An arginine stands out on one helix of our target, a long, charged side chain in the company of small alanines, a serine and oily leucines. The protein is Ribonuclease P protein component 2 from Candidatus Bathyarchaeota, and the design set against it is a helical minibinder of 63 residues. All the structures and binding outcomes here are computed predictions, not measurements.

Target sequence: MCGAWDPRCQGRSRLLKRVKRRYIALVIDSGFVFTERELLDAVWAAITRLYGEYGASQTGLAPISFDEANKAAIIRTSLVTLQLVRASIASITRIAGKDAAVHVTAISGTIKSLREKSVKTSQGHQKKA

Starting binder: QHHLGEESEEELEQRLENIRDQLGDVMMLIQVIINRLENGGADEEEIRQLIRGIIRILREIAQ

Predicted starting complex, target first:
Amino acid sequence: MCGAWDPRCQGRSRLLKRVKRRYIALVIDSGFVFTERELLDAVWAAITRLYGEYGASQTGLAPISFDEANKAAIIRTSLVTLQLVRASIASITRIAGKDAAVHVTAISGTIKSLREKSVKTSQGHQKKA
Amino acid sequence: QHHLGEESEEELEQRLENIRDQLGDVMMLIQVIINRLENGGADEEEIRQLIRGIIRILREIAQ
């Protein structure tokens, strides 16, 4: 079974009603540079490891944005699977085979609100303003 | 009147909410461990990874 984040495997069976979505801001603690795909593979693998392929397929996991320089990302998941995804992310110890940790810094129902929350919590650059 | 500023109360409330969320994550990881042990297919290395995730969360809370 393919992961929901892979566009080659997107299903359409959820047309009964709109699925509520949540956006998750992530900051990655690592000593190396990694790609968006490597991050998403680590997140997907963690969900699959803890909850199986069926559980992972229910998350609607999707990449939203990736900032390689700041090691930050935004992903999307369904509201119903939010806690499952949070717990899985907390269990990550490696990205691309190297030691890393992934921290959830903000969660919101909209990207605008999420970015406002992320600026407040991650203000290392705010000192010049 | 209270000497606590609105910033202090708001910051404390946010910290408590964050801790509540982090404890929820710990509980879910513990439940995964329990399920693996009850199903008899527990992989020792996988259990260690789950425990390391729990410890990391608890260290963040303690700071």
């Amino acid at each position: 079974m393919c992961g929901a984040w892979d566009p080659r495997c997107q299903g359409r069976s959820r047309l009964l009603k709109r699925v509520k979505r949540r956006y998750i801001a992530l900051v990655i603690d690592s000593g190396f540079v990694f790609t968006e795909r490597e991050l998403l593979d680590a997140v997907w693998a963690a969900i699959t490891r803890l909850y199986g392929e069926y559980g992972a397929s229910q998350t609607g996991l999707a990449p939203i944005s990736f900032d390689e320089a700041n090691k930050a990302a935004i992903i999307r998941t369904s509201l119903v699977t939010l806690q499952l995804v949070r717990a899985s992310i907390a269990s990550i110890t490696r990205i691309a085979g190297k030691d890393a940790a992934v921290h959830v810094t903000a969660i919101s129902g909209t990207i605008k609100s999420l970015r406002e929350k992320s600026v407040k919590t991650s203000q290392g650059h705010q000192k010049k303003a | 009147q209270h000497h606590l500023g609105e910033e202090s109360e708001e910051e404390l409330e946010q910290r408590l909410e964050n801790i509540r969320d982090q404890l929820g994550d710990v509980m879910m990881l513990i439940q995964v461990i329990i399920n693996r042990l009850e199903n008899g297919g527990a992989d020792e290395e996988e259990i260690r990874q789950l425990i390391r995730g729990i410890i990391r969360i608890l260290r963040e809370i303690a700071q």

Each candidate makes one replacement in the parent, meaning the best design so far. The first parent is the starting binder, which cannot be placed on the target with any confidence.

## Arginine at 60

Q: What does arginine in place of Glu60, on the binder's second helix, do?

A: Computed binding stays about level. Arg60 lies against the target's His103 and forms a hydrogen bond with it, but this plausible contact brings no clear advantage. The parent keeps Glu60.

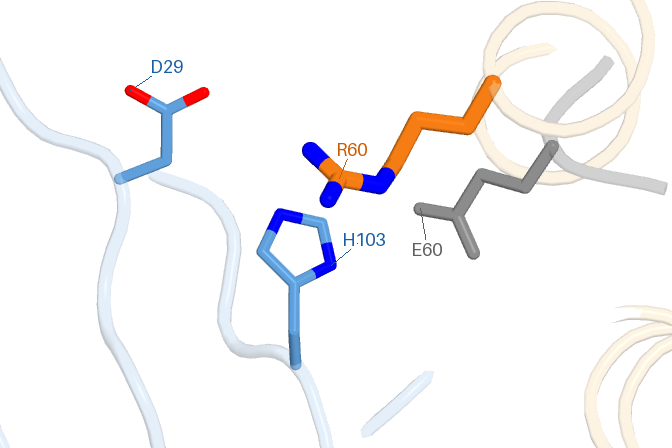
Arginine (orange) in place of Glu60 (gray), with target residues Asp29 and His103 in blue. Here and below, any dashes link polar atoms that lie close in one sampled model; some don't hold up in repeat predictions, and the text doesn't count them.

## Aspartate at 22

Q: How does aspartate fare in place of Gln22, on the binder's first helix?

A: Computed binding goes down. The replacement shortens the side chain and adds a negative charge, but neither design has a reliable placement, so contacts cannot explain the loss.

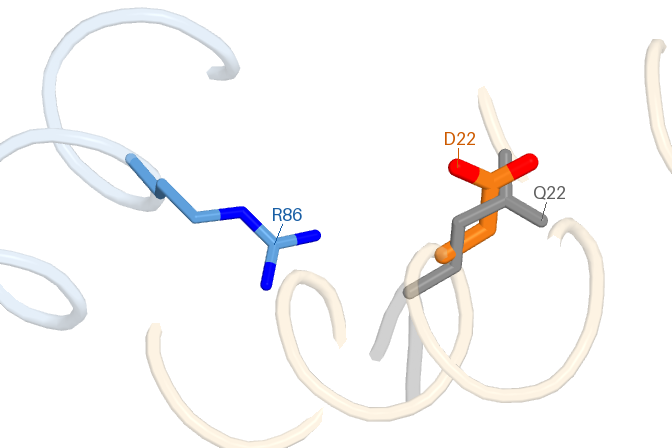
Aspartate in place of Gln22, with the target's Arg86.

## Aspartate at 56

Q: What if the binder's second helix carries aspartate in place of Arg56?

A: This candidate lowers computed binding. A long positive side chain becomes a short negative one, which also tends to favor helices less. With both poses uncertain, we cannot tell which change matters.

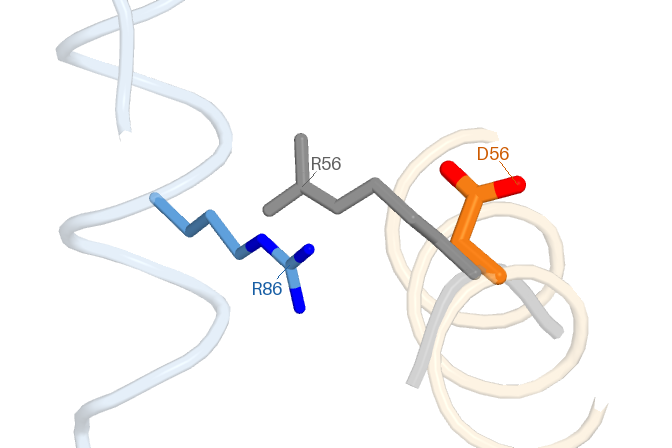
Aspartate in place of Arg56, with the target's Arg86 and the old binder overlaid on the new pose.

## Asparagine at 25

Q: What comes of asparagine in place of Asp25, on the binder's first helix?

A: Computed binding drops. Asparagine keeps roughly the same shape without the charge, hinting that the charge is useful, though neither design offers dependable contacts to confirm it.

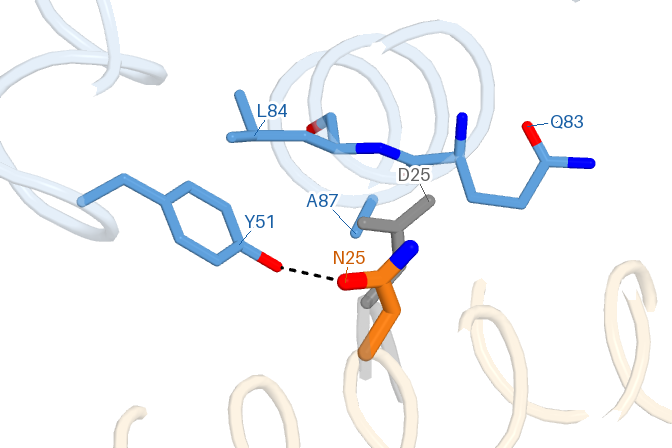
Asparagine in place of Asp25, with target residues Tyr51, Gln83, Leu84 and Ala87 and the old binder overlaid on the new pose.

## Histidine at 53

Q: How does the binder's second helix take histidine in place of Gly53?

A: Down goes computed binding. A bulky polar ring now occupies a position that had no side chain, and the binder still finds no convincing seat on the target.

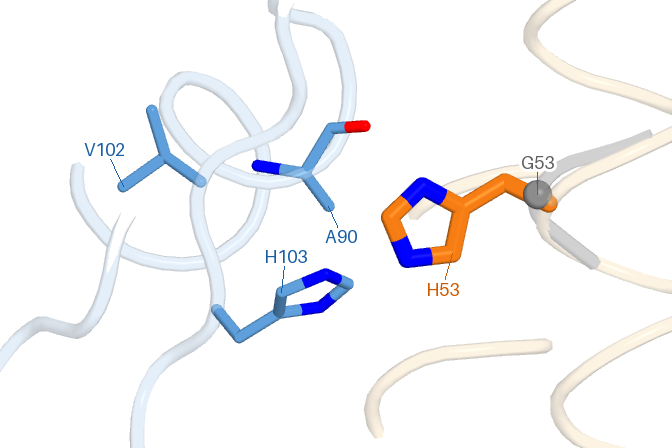
Histidine in place of Gly53, with target residues Ala90, Val102 and His103 and the old binder overlaid on the new pose.

## Threonine at 25

Q: What happens with threonine in place of the binder's Asp25?

A: Computed binding falls, and the starting binder remains the parent. Placement is uncertain before and after. Threonine, like asparagine, removes the negative charge, which may be the common cause.

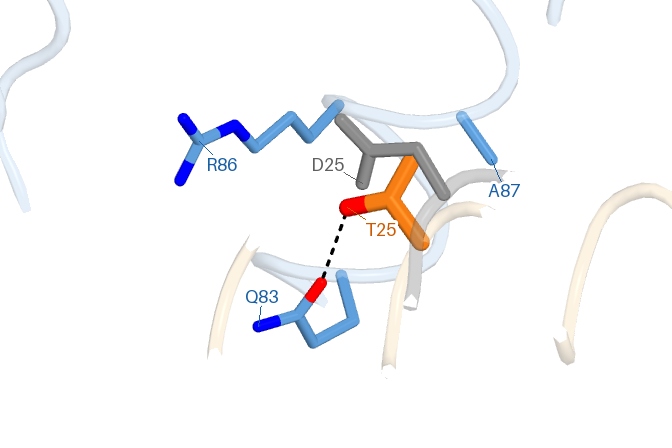
Threonine in place of Asp25, with target residues Gln83, Arg86 and Ala87.

## Proline at 53

Q: What about proline in place of the binder's Gly53?

A: Computed binding goes up sharply, and this candidate becomes the parent. The binder now has a credible pose, with Pro53 resting against the target's Ser91.

Proline is usually unwelcome within a helix because its backbone nitrogen cannot donate a hydrogen bond. Here its compact, nonpolar ring may offer a fit that neither glycine nor histidine can, or its rigidity may shape the helix in a useful way.

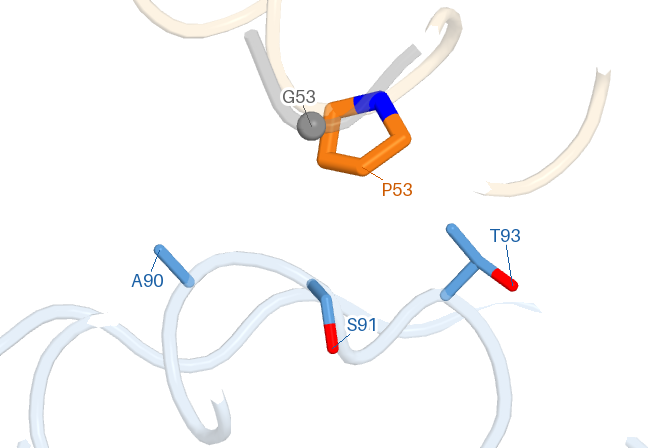
Proline in place of Gly53, with target residues Ala90, Ser91 and Thr93.

## Asparagine at 53

Q: What follows from asparagine in place of the binder's Pro53?

A: Computed binding goes down a long way. Asn53 trades proline's contact with the target's Ser91 for one with Ala90, including a hydrogen bond to its backbone. Elsewhere, binder Asp25 loses contact with target Ala90, and the binder's Leu50 parts from the target's Leu50. The new hydrogen bond appears to be poor compensation for the lost packing, and Pro53 stays.

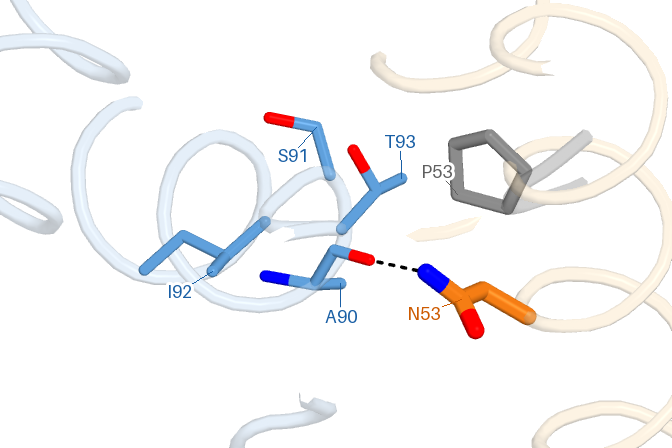
Asparagine in place of Pro53, with target residues Ala90, Ser91, Ile92 and Thr93.

## Serine at 49

Q: How does serine do in place of Gln49, on the binder's second helix?

A: Computed binding is essentially unchanged. Gln49 only grazes the target's Thr93, and the shorter serine makes no lasting contact. The pose shifts, but that light touch seems to be worth little. The parent keeps Gln49.

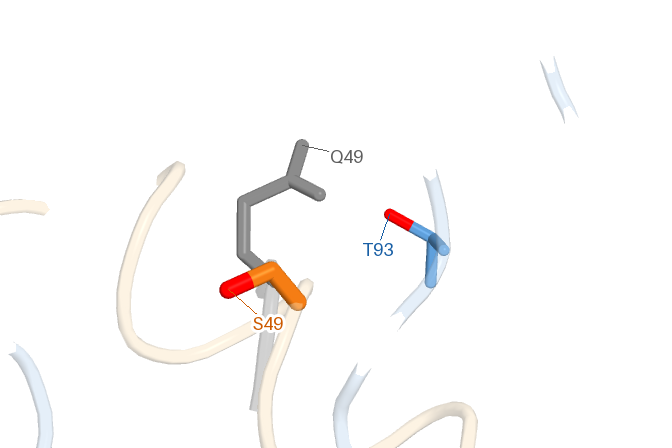
Serine in place of Gln49, with the target's Thr93.

## Glutamine at 28

Q: What is the effect of glutamine in place of Met28, on the binder's first helix?

A: It sends computed binding down. Met28 nestles against the target's Gln83 and Ala87. Glutamine keeps the Ala87 contact, loses Gln83 and forms a hydrogen bond with the target's Tyr51. The two side chains are similar in length, so this spot probably values methionine's nonpolar surface above a polar bond.

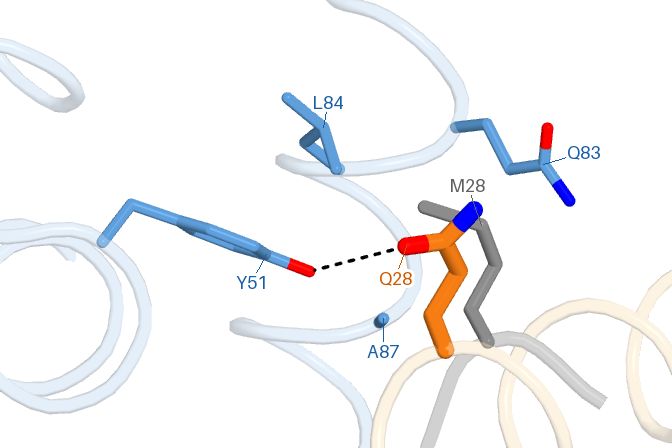
Glutamine in place of Met28, with target residues Tyr51, Gln83, Leu84 and Ala87.

## Threonine at 25, with Pro53

Q: Now that the parent carries Pro53, what does threonine in place of Asp25 do?

A: Computed binding falls steeply. In this parent, Asp25 sits against the target's Arg86 and Ala90 and forms a salt bridge, a pairing of opposite charges, with the arginine. Neutral threonine cannot make that pairing, which may be why the candidate has no dependable pose.

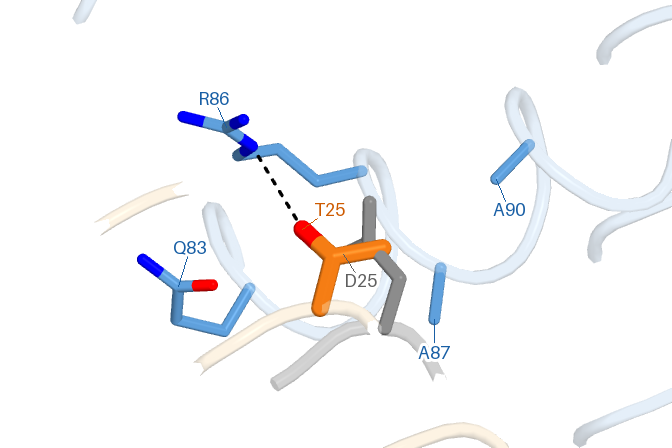
Threonine in place of Asp25, with target residues Gln83, Arg86, Ala87 and Ala90.

## Phenylalanine at 57

Q: Suppose the binder's second helix has phenylalanine in place of Ile57. What changes?

A: There is a large drop in computed binding. Ile57 just brushes the target's Ala90, while phenylalanine, for all its size, holds no steady contact. Binder Val32 also loses its packing against the target's Leu50, suggesting that the ring disturbs how the two helices sit on the target.

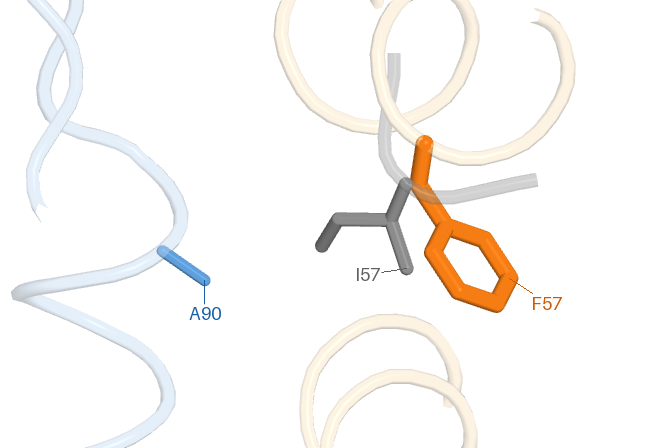
Phenylalanine in place of Ile57, with the target's Ala90.

## Alanine at 32

Q: How does the binder's first helix respond to alanine in place of Val32?

A: Computed binding goes far down. Valine's branched side chain fits against the target's Leu50 and Tyr51, which alanine can hardly reach, and binder Asp25 loses its contact with target Ala90. This hydrophobic patch seems to need more than a methyl group to cover it.

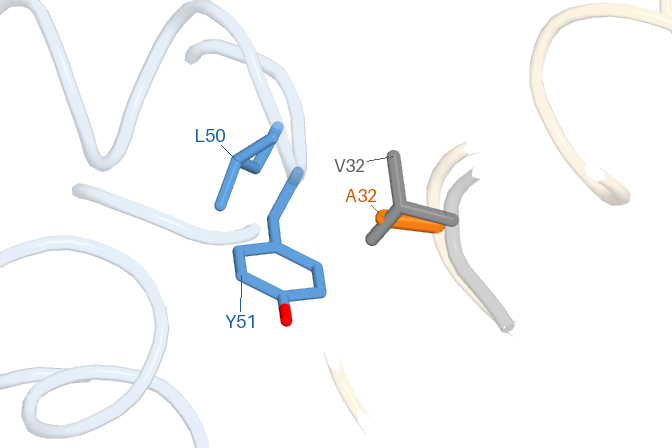
Alanine in place of Val32, with target residues Leu50 and Tyr51.

## Threonine at 57

Q: Where does threonine in place of the binder's Ile57 lead?

A: Computed binding goes up, making this candidate, with Pro53 and Thr57, the new parent. The contacts do not explain the gain, since threonine gives up isoleucine's faint touch on the target's Ala90 and adds nothing steady. Given the phenylalanine result, one possibility is that a smaller side chain here leaves the rest of the interface room to settle.

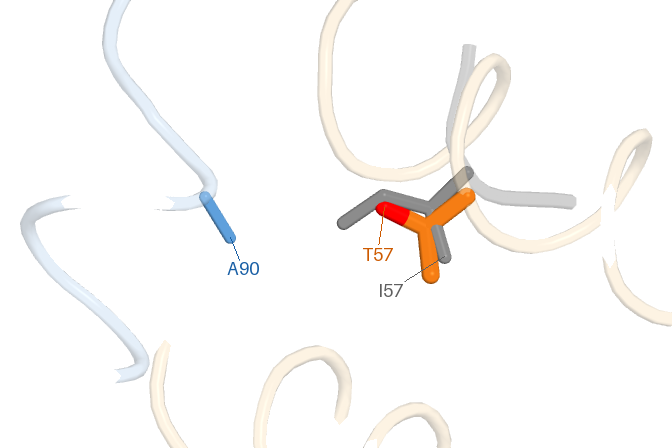
Threonine in place of Ile57, with the target's Ala90.

## Phenylalanine at 22

Q: What does phenylalanine in place of the binder's Gln22 bring?

A: Computed binding moves down. Both side chains merely skim the target's Arg86, so the ring adds no real grip, while binder Leu29 loses its contact with target Ser91. The cost may therefore arise farther along the helix.

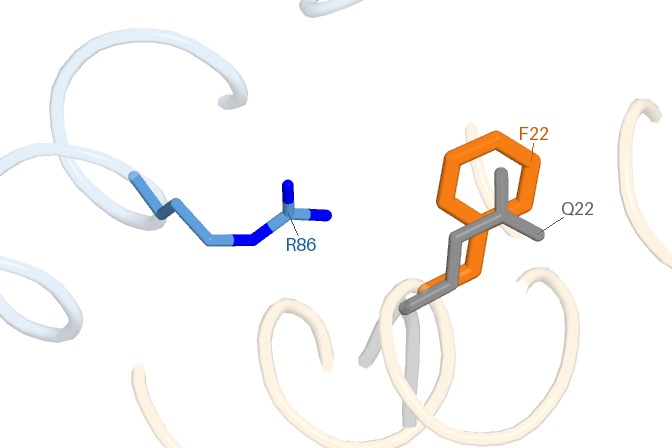
Phenylalanine in place of Gln22, with the target's Arg86.

## Arginine at 25

Q: How does arginine fare in place of the binder's Asp25?

A: Computed binding plunges. The parent's Asp25 lies against the target's Arg86, Ala87 and Ala90, with its salt bridge intact, whereas the candidate cannot be placed reliably. A bulky positive side chain facing Arg86 probably turns attraction into repulsion.

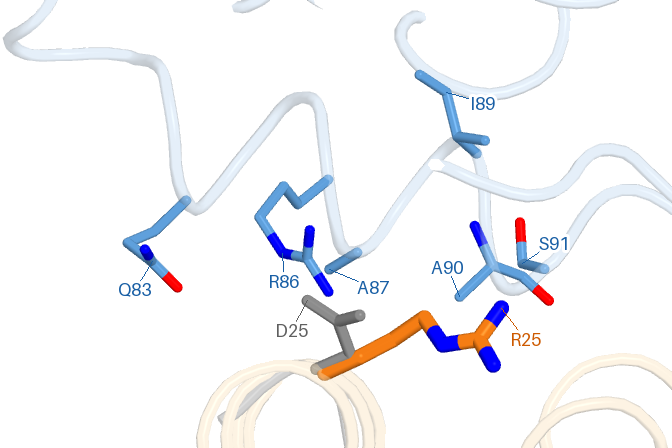
Arginine in place of Asp25, overlaid on the parent's pose, with target residues including Gln83, Arg86, Ala87 and Ala90.

## Glutamate at 29

Q: What happens with glutamate in place of Leu29, on the binder's first helix?

A: The replacement takes computed binding down heavily. Leu29 covers the target's Ala87 and Ser91, and with glutamate there is no longer a trustworthy pose. Burying a charge is costly, and neither of those small residues offers an opposite one, which likely accounts for the loss.

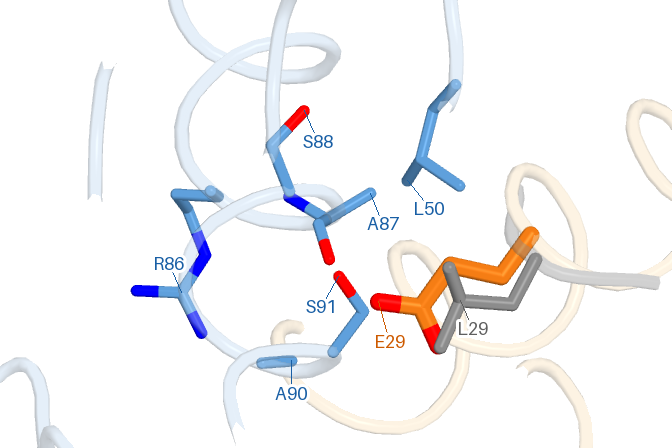
Glutamate in place of Leu29, overlaid on the parent's pose, with target residues including Leu50, Ala87 and Ser91.

## Alanine at 25

Q: What results from alanine in place of the binder's Asp25?

A: Computed binding goes down by a wide margin. Alanine cannot form the salt bridge to the target's Arg86, and the binder's placement becomes uncertain. Because alanine is small and suits helices well, the missing carboxylate is a likelier cause than crowding or a damaged helix.

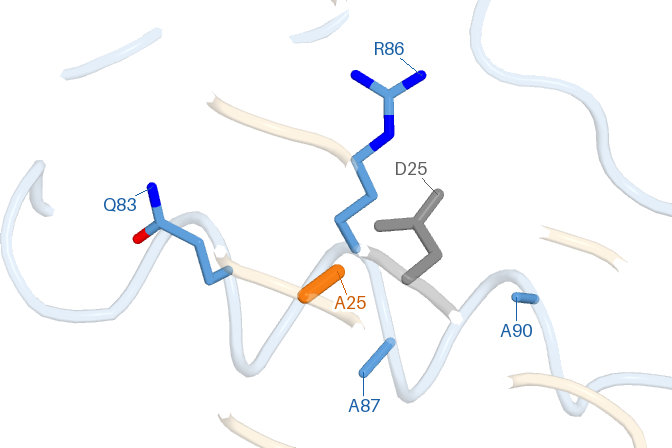
Alanine in place of Asp25, with target residues Gln83, Arg86, Ala87 and Ala90.

## What this target wants

The best design carries proline in place of Gly53 and threonine in place of Ile57. Its computed binding is far above that of the starting binder, and its interface is predicted with confidence.

Final binder: QHHLGEESEEELEQRLENIRDQLGDVMMLIQVIINRLENGGADEEEIRQLIRPIIRTLREIAQ

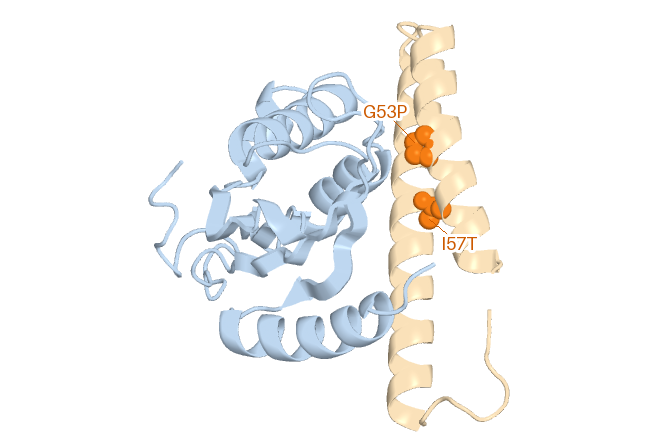
The whole final complex, with the target in pale blue, the binder in pale orange and the changed side chains, Pro53 and Thr57, as orange spheres.

On the binder's first helix, the predictions favor a negative charge at position 25, where aspartate pairs with the target's Arg86. Asparagine, threonine, arginine and alanine all lower computed binding there. Next comes a nonpolar run, with Met28 against the target's Gln83, Leu84 and Ala87, Leu29 against its Ala87 and Ser91, and Val32 against its Leu50 and Tyr51. Binder Arg36 adds a hydrogen bond to the backbone of target Arg49, though no candidate tests its worth.

On the second helix, the predictions favor proline at 53, against the target's Ser91, and the modestly sized threonine at 57, which helps without a steady contact of its own. Binder Arg56 forms hydrogen bonds with the backbone of the target's Ala90 and Ile92 and leans on its Ala101. The binder's Leu50, also untested, meets the target's Leu50.

The replacements to avoid, by these predictions, are those that remove the charge at 25, bring polarity or charge to 28 or 29, shrink 32, reverse the charge at 56 or put a large ring at 57. Glutamine at 22 is preferred to both aspartate and phenylalanine. Nor is a new hydrogen bond enough by itself: those gained at 28, 53 and 60 do not raise computed binding, and where packing is lost along the way, it goes down.